Minibinder variants against ferrous iron transport protein A

The target was ferrous iron transport protein A (FeoA) from Eubacteriales, a small protein of the bacterial Feo iron uptake system.

Target sequence: MMPLTVAGVGVASTIKKIGGKEETRKFLENLGFVVGGTVTVVSEIGGNMIVNVKDSRVAIGKDMANKIMV

The site combined an exposed β-strand with a neighbouring helical surface, and the starting design was a minibinder of 75 residues.

Starting sequence: SDDDNVSVRIINIKRNKEGKIVVEVLVRFKEEQKDPLKAFKKIVKKFEKKYGVKVEDYYIVPVGENTFILVLTLA

Co-folded model of the target and the binder:
């Protein structure tokens, strides 16, 4: 189990756990980051990571990406 | 379709290092959107029709509860 921030670009991973406070978990879940779902890191832009989730690209900060365990 | 539930406004136009046009679009939903990612796919198609362009790539930046920036790279 590792945070999404170290998963490597282009590697599809299955979400095992979403950490953080309840409001953070609800925020990520509403965007499509759910346990059992697939996520792929597409690129990094500045302090953000662009990830593919549910066939959409979403920019999230590294502190948020660190909450997504794969 | 709940397209009337959404506000869409261009807030920035710039060029990336490859010289392609990048458009930043502010998207605000009036009510909580159950599936905002699906809604963005429809918004991009409408953008292409309205401006007569092809969107090569896009990504979504959540910036508030019902507020997002849609970043479009034009072909």

Nothing was measured at the bench: all structures and effects on binding were computed predictions.

In the starting complex, the binder's third strand paired with the target strand through backbone hydrogen bonds from binder Ile60 to target Arg57 and Ala59. Along that binder strand, Asp57 formed a salt bridge with target Arg57, Tyr59 lay across target Ile45, Ile50, Arg57 and Ala59, and Pro62 met target Phe27, Leu31 and Val58. Leu37, in the binder's helix, rested against target Leu31, Val53 and Ser56, while binder Phe68 reached the same leucine from the fourth strand. Each step was made on, and compared with, the best design up to that point, called the reference.

With Phe40→Leu/Glu65→Phe, the binder was expected to bind much more tightly. Binder position 40, in the helix, had no stable contact with the target before or after. In a binder loop, Glu65 had also been free of the target, whereas Phe65 grazed target Phe27. Binder Asp35 gained a salt bridge to target Lys54, and binder Leu37 reached target Val58. An aromatic ring may have suited this nonpolar surface better than a carboxylate, and the leucine may have let the helix settle differently, but neither mutation was tested alone. Both were carried into the new reference.

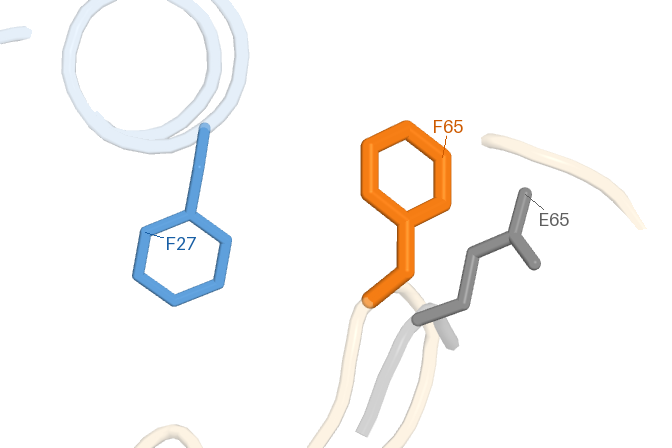
Binder Glu65→Phe beside target Phe27, with the old side chain in gray, the new one in orange and the target in blue. Each close-up shows one of several predicted models, with close polar atoms joined by dashes; some don't hold up in repeat predictions, and the text doesn't count them.

Ile60→Leu in the binder gave what was predicted to be a far poorer design, and the reference was kept. Leucine preserved the backbone hydrogen bonds to target Arg57 and Ala59 and the packing against target Val58. Binder Leu37 lost touch with that valine, while binder Lys41 came against target Asp55. These shifts hardly explained so large a loss. Isoleucine branches at its β-carbon and favors an extended backbone, so it may have held the pairing strand in shape better.

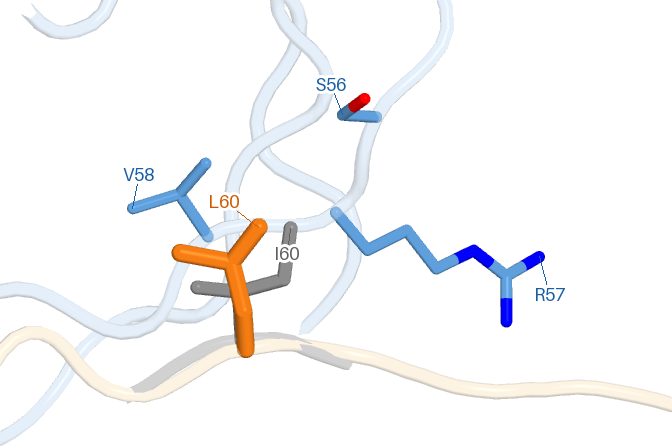
Binder Ile60→Leu with target Ser56, Arg57 and Val58.

Carrying Leu37→Tyr/Asp57→Gln, the binder was predicted to attach less firmly. The tyrosine retained the leucine's contacts with target Leu31, Ser56 and Val58, added target Lys54 and hydrogen-bonded to the backbone of target Leu31. The glutamine, however, offered target Arg57 a neutral hydrogen bond in place of a salt bridge. Binder Asp35 also parted from target Lys54, and binder Pro36 from target Asn30. Either the lost charge pairing or the bulk of the ring could have outweighed the new contacts, and the pair was dropped.

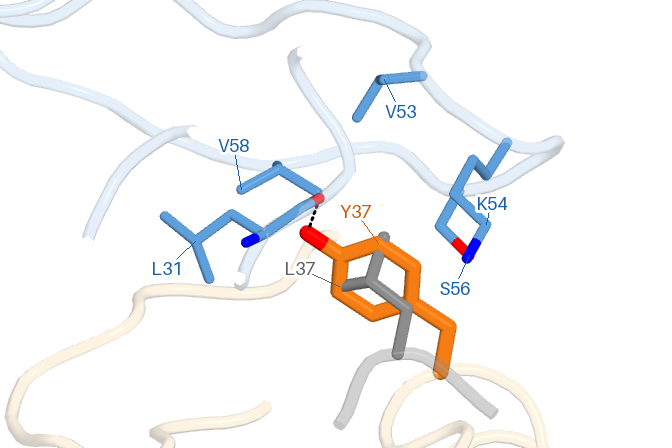
Binder Leu37→Tyr among target Leu31, Val53, Lys54, Ser56 and Val58.

Adding Lys34→Asp to the binder made essentially no difference to predicted binding. The loop lysine had only brushed target Asn30, and the aspartate made no lasting contact, although binder Phe65 picked up target Lys26. Tolerance of a charge reversal suggested that this side chain contributed little. The reference was unchanged.

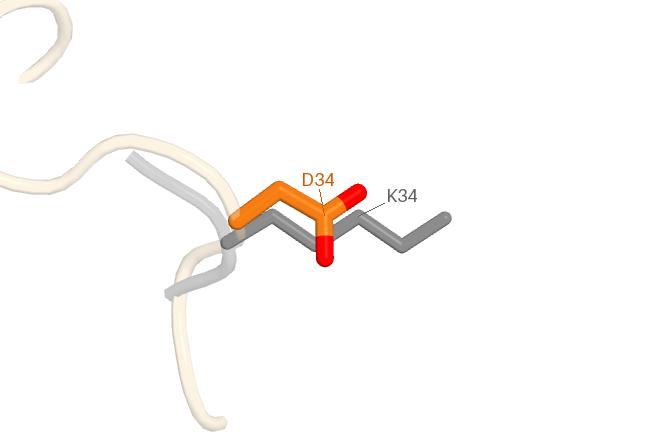
Binder Lys34→Asp, with no target residue near enough to draw.

With Ile60→Glu, the binder was expected to bind far less tightly, and the mutation was discarded. Isoleucine had paired with the target strand and leaned on target Val58, but the variant could not be placed reliably on the target, so its contacts were unknown. A charge beside a nonpolar residue, together with a weaker preference for strand geometry, was a plausible cause.

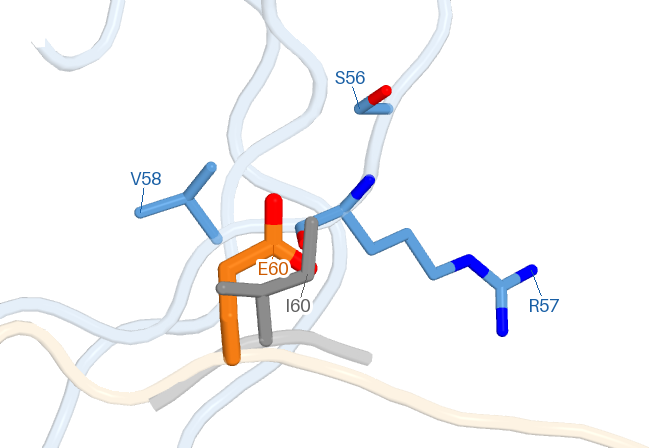
Binder Ile60→Glu with target Ser56, Arg57 and Val58.

Lys34→Gln in the binder was computed to be on par with the reference, which stayed in place. The faint contact with target Asn30 disappeared and nothing replaced it. Positive, negative and neutral side chains had now fared alike here, as would be expected of a position facing mostly solvent.

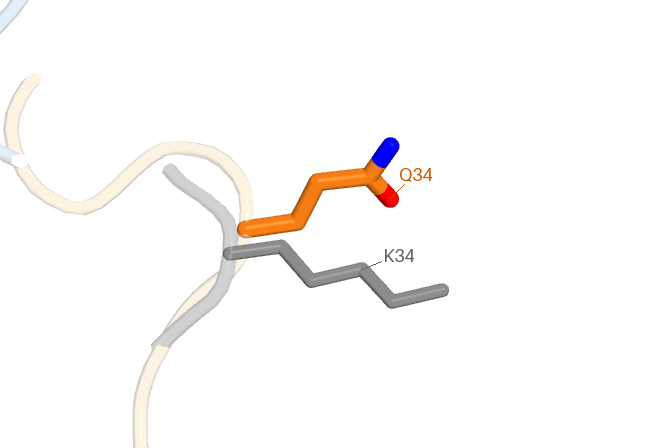
Binder Lys34→Gln, with no target residue within drawing range.

Carrying Leu37→Met, the binder was modelled as attaching much less firmly, so leucine stayed. Methionine touched the same target residues, Leu31, Ser56 and Val58, and the only contact lost was the salt bridge from binder Asp35 to target Lys54. That did not clearly account for the size of the drop. Compact, branched leucine may have filled this patch more snugly than a longer, flexible chain, which gives up more freedom when it packs.

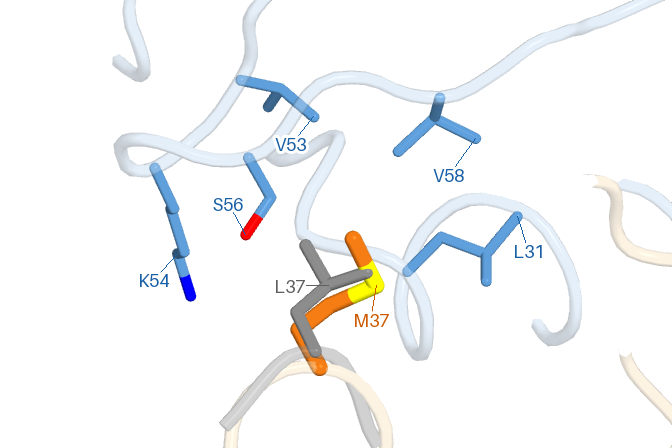
Binder Leu37→Met among target Leu31, Val53, Lys54, Ser56 and Val58.

Adding Glu32→Gln to the binder was predicted to make binding tighter. In the loop ahead of the binder's helix, the glutamate had just skimmed target Asn30, whereas the glutamine formed a hydrogen bond to it. An amide can donate as well as accept hydrogen bonds and costs less to remove from water than a carboxylate, which probably suited an asparagine partner. This variant became the reference.

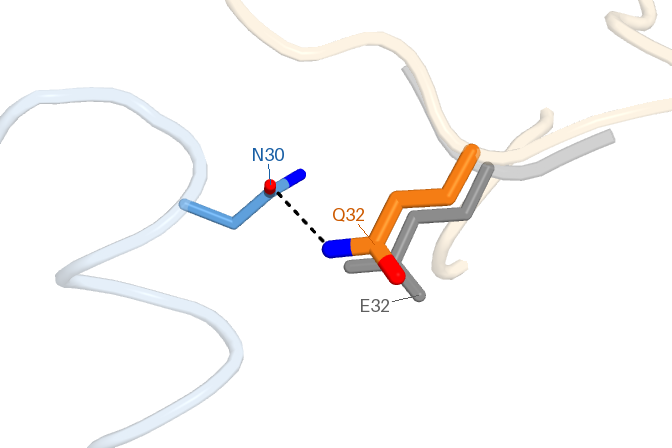
Binder Glu32→Gln next to target Asn30.

With Tyr59→Arg, the binder was expected to bind far less tightly. The tyrosine had covered target Ile50, Arg57 and Ala59, but the arginine touched only target Arg57, and binder Phe65 lost a contact with target Asn30. The likely cost lay in removing a broad ring from a largely nonpolar surface, perhaps compounded by setting like charges together. The step was not retained.

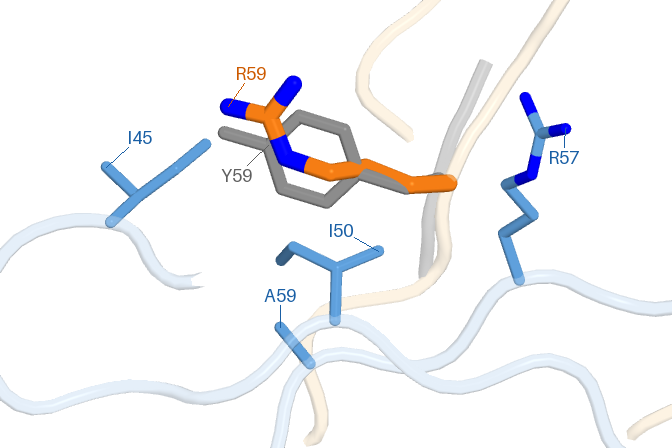
Binder Tyr59→Arg with target Ile45, Ile50, Arg57 and Ala59.

Val22→Glu in the binder came out level with the reference in the predictions and was not adopted. The position lay on the binder's second strand, and neither side chain engaged the target in any sustained way. This presumably explained why so marked a chemical change mattered so little.

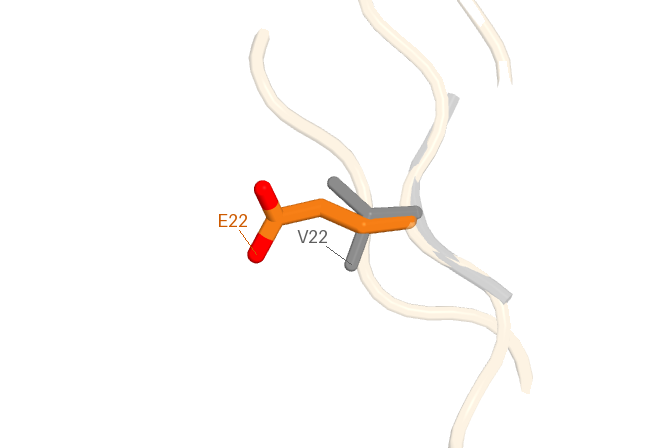
Binder Val22→Glu, with no target residue close enough to show.

Carrying Gln33→Ile/Asp57→His, the binder was predicted to hold the target less firmly. At binder loop position 33, isoleucine made the same glancing contact with target Asn30 as glutamine had. The histidine gave up the salt bridge to target Arg57 and found no other partner. The missing charge pair was the more obvious suspect, though this step could not separate the mutations. Neither was kept.

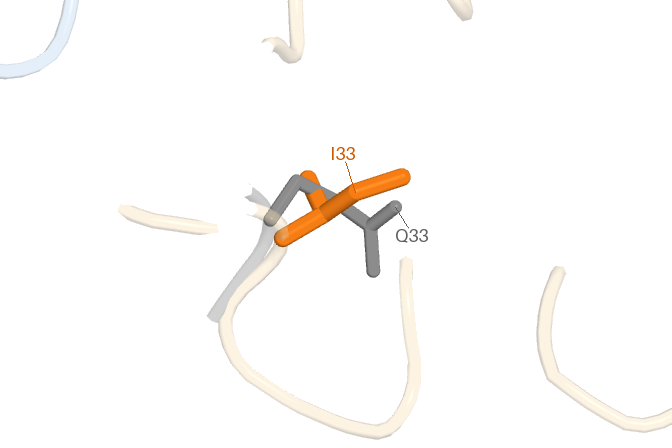
Binder Gln33→Ile, with no target residue near enough to draw.

Adding Ile60→Leu, this time to the reference containing Gln32, made computed binding weaker. The backbone hydrogen bonds to target Arg57 and Ala59 survived, and the leucine touched target Val58, which isoleucine did not do in this reference. However, binder Leu37 lost that valine and binder Phe65 lost target Asn30. The result again suggested that isoleucine mattered through the shape of the binder more than through direct packing, and it was retained.

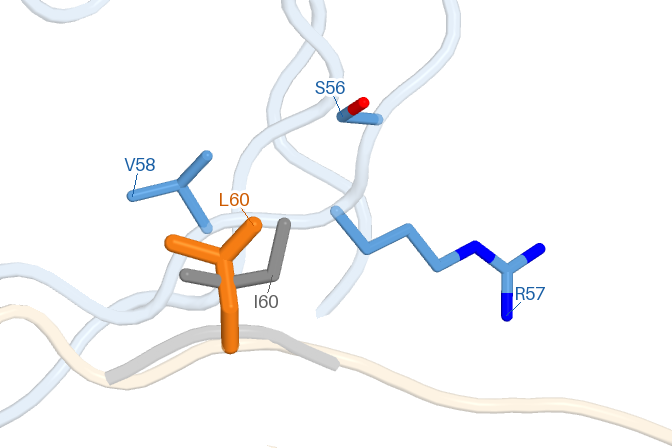
Binder Ile60→Leu alongside target Ser56, Arg57 and Val58.

With Pro36→Val/Ile60→Ala, the binder was expected to bind much less tightly. Proline, at the start of the binder's helix, had rested on target Asn30, while valine made only light contact with target Asn30 and Leu31. Alanine kept the backbone pairing. Binder Leu37 shifted from target Val58 to Val53, binder Asp35 lost target Lys54, and binder Phe65 left target Asn30. A looser helix start or a poorer strand-forming residue could each have caused this rearrangement. The reference stood.

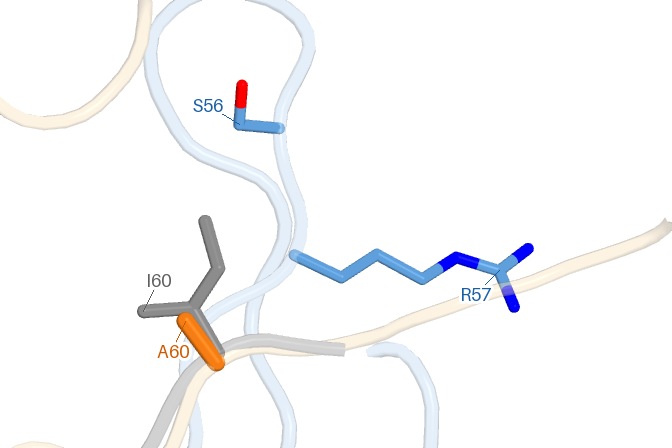
Binder Ile60→Ala with target Ser56 and Arg57.

Tyr59→Glu in the binder was predicted to be far poorer than the reference and was set aside. Of the tyrosine's target partners, Ile50, Arg57 and Ala59, the glutamate kept only Ile50, and it formed no salt bridge with the nearby arginine. Since both charges had fared badly here, the ring's coverage of the surface seemed to be what counted.

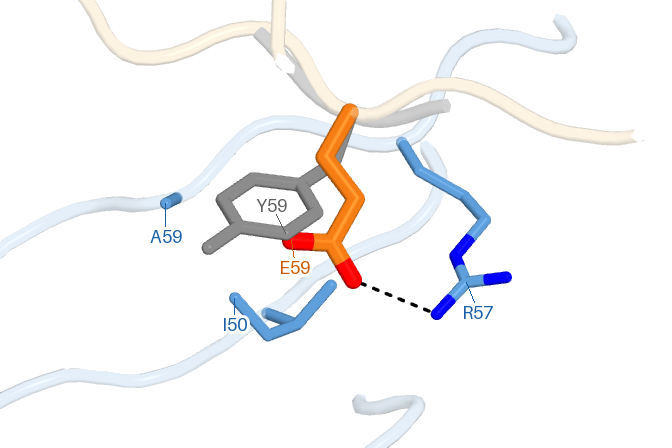
Binder Tyr59→Glu with target Ile50, Arg57 and Ala59.

Carrying Asp35→Glu, the binder was modelled as attaching with about equal firmness, and the reference did not change. The longer loop side chain lost the salt bridge to target Lys54 and settled on nothing else. That bridge therefore appeared to be worth little, as is common for exposed ion pairs, and its loss was unlikely to explain the earlier results at binder position 37.

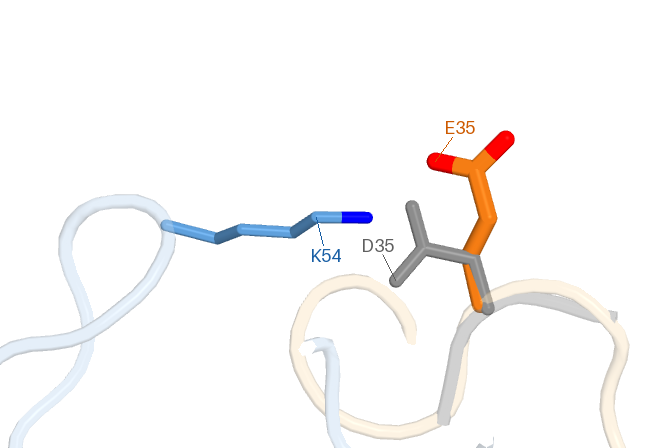
Binder Asp35→Glu near target Lys54.

Adding Pro62→Val to the binder was expected to make binding tighter. Proline had sat against target Phe27, Leu31 and Val58. Valine packed against target Phe27, Ile60 and Met64 and made a backbone hydrogen bond to target Ala59. Proline lacks a backbone NH, so supplying one on a strand-favoring residue probably extended the pairing between the proteins. Binder Pro36, Val61 and Phe65 gained contacts with target Leu31, Ala59 and Glu23, respectively, while binder Asp35, Leu37 and Phe65 lost those with target Lys54, Val58 and Asn30. The variant became the reference.

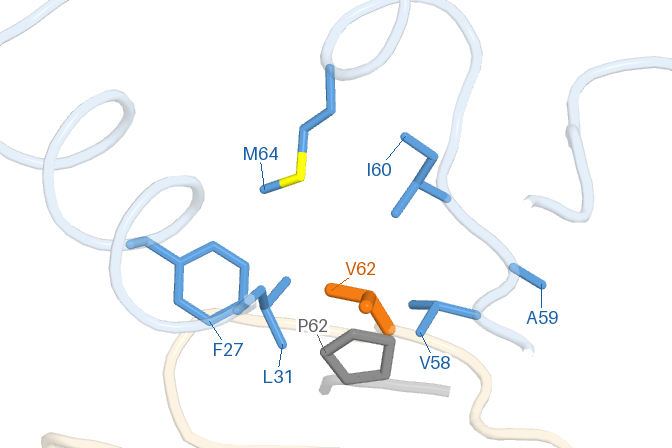
Binder Pro62→Val among target Phe27, Leu31, Val58, Ala59, Ile60 and Met64.

With Asp57→Gln/Val62→Trp, the binder was expected to bind far less tightly. The glutamine reduced the salt bridge with target Arg57 to a marginal contact. The tryptophan still touched target Phe27 and Met64 but lost target Ile60 and the backbone bond to target Ala59, and binder Phe65 came away from target Glu23, Thr24 and Met64. New contacts from binder Gln33, Asp35 and Phe68 to target Asn30, Lys54 and Leu31, respectively, did not compensate. The large ring may have wedged this end of the interface open, but its effect could not be separated from the lost charge. Both mutations were dropped.

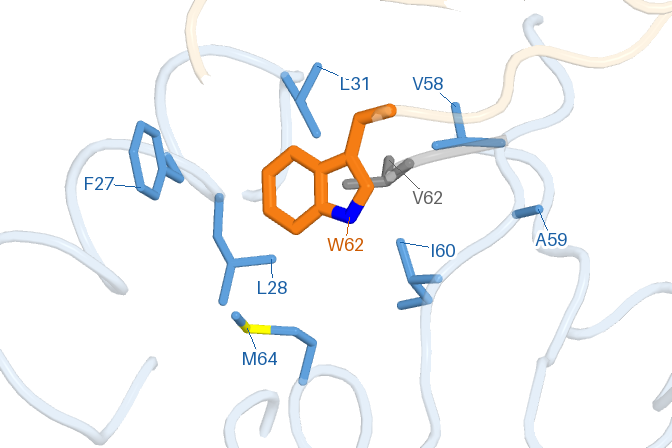
Binder Val62→Trp among target Phe27, Leu28, Leu31, Val58, Ala59, Ile60 and Met64.

The best design overall carried Glu32→Gln/Phe40→Leu/Pro62→Val/Glu65→Phe. It was predicted to bind far better than the start, and its interface was modelled with confidence.

Final sequence: SDDDNVSVRIINIKRNKEGKIVVEVLVRFKEQQKDPLKALKKIVKKFEKKYGVKVEDYYIVVVGFNTFILVLTLA

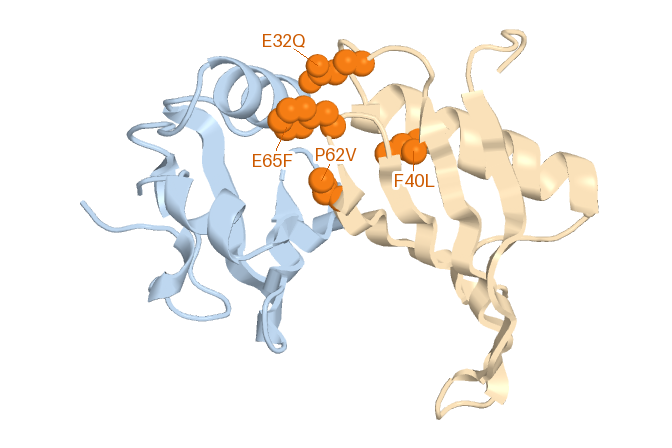
The whole final complex, with the target in pale blue, the binder in pale orange and the side chains that differ from the start as orange spheres.

Taken together, the predictions favored a binder strand paired with the target backbone at Arg57 and Ala59. On that binder strand they preferred β-branched Ile60 and Val62, the latter with a free backbone NH, and the aromatic Tyr59 spread over the target's strand surface. Binder Asp57 opposite target Arg57 also looked worth keeping, although it was only ever replaced alongside another mutation. Around the strand, they favored binder Leu37 against target Leu31 and a neutral amide at binder position 32, near target Asn30. Binder Phe65 ended up against the target's helices, but shared its credit with binder Leu40.

Binder positions 22, 34 and 35 tolerated the mutations tried. The predictions argued against charged replacements for binder Tyr59, against leucine or glutamate at position 60 and against methionine at 37. Less certainly, because the evidence came from paired mutations, they also argued against alanine at binder position 60 and bulky rings at 37 or 62.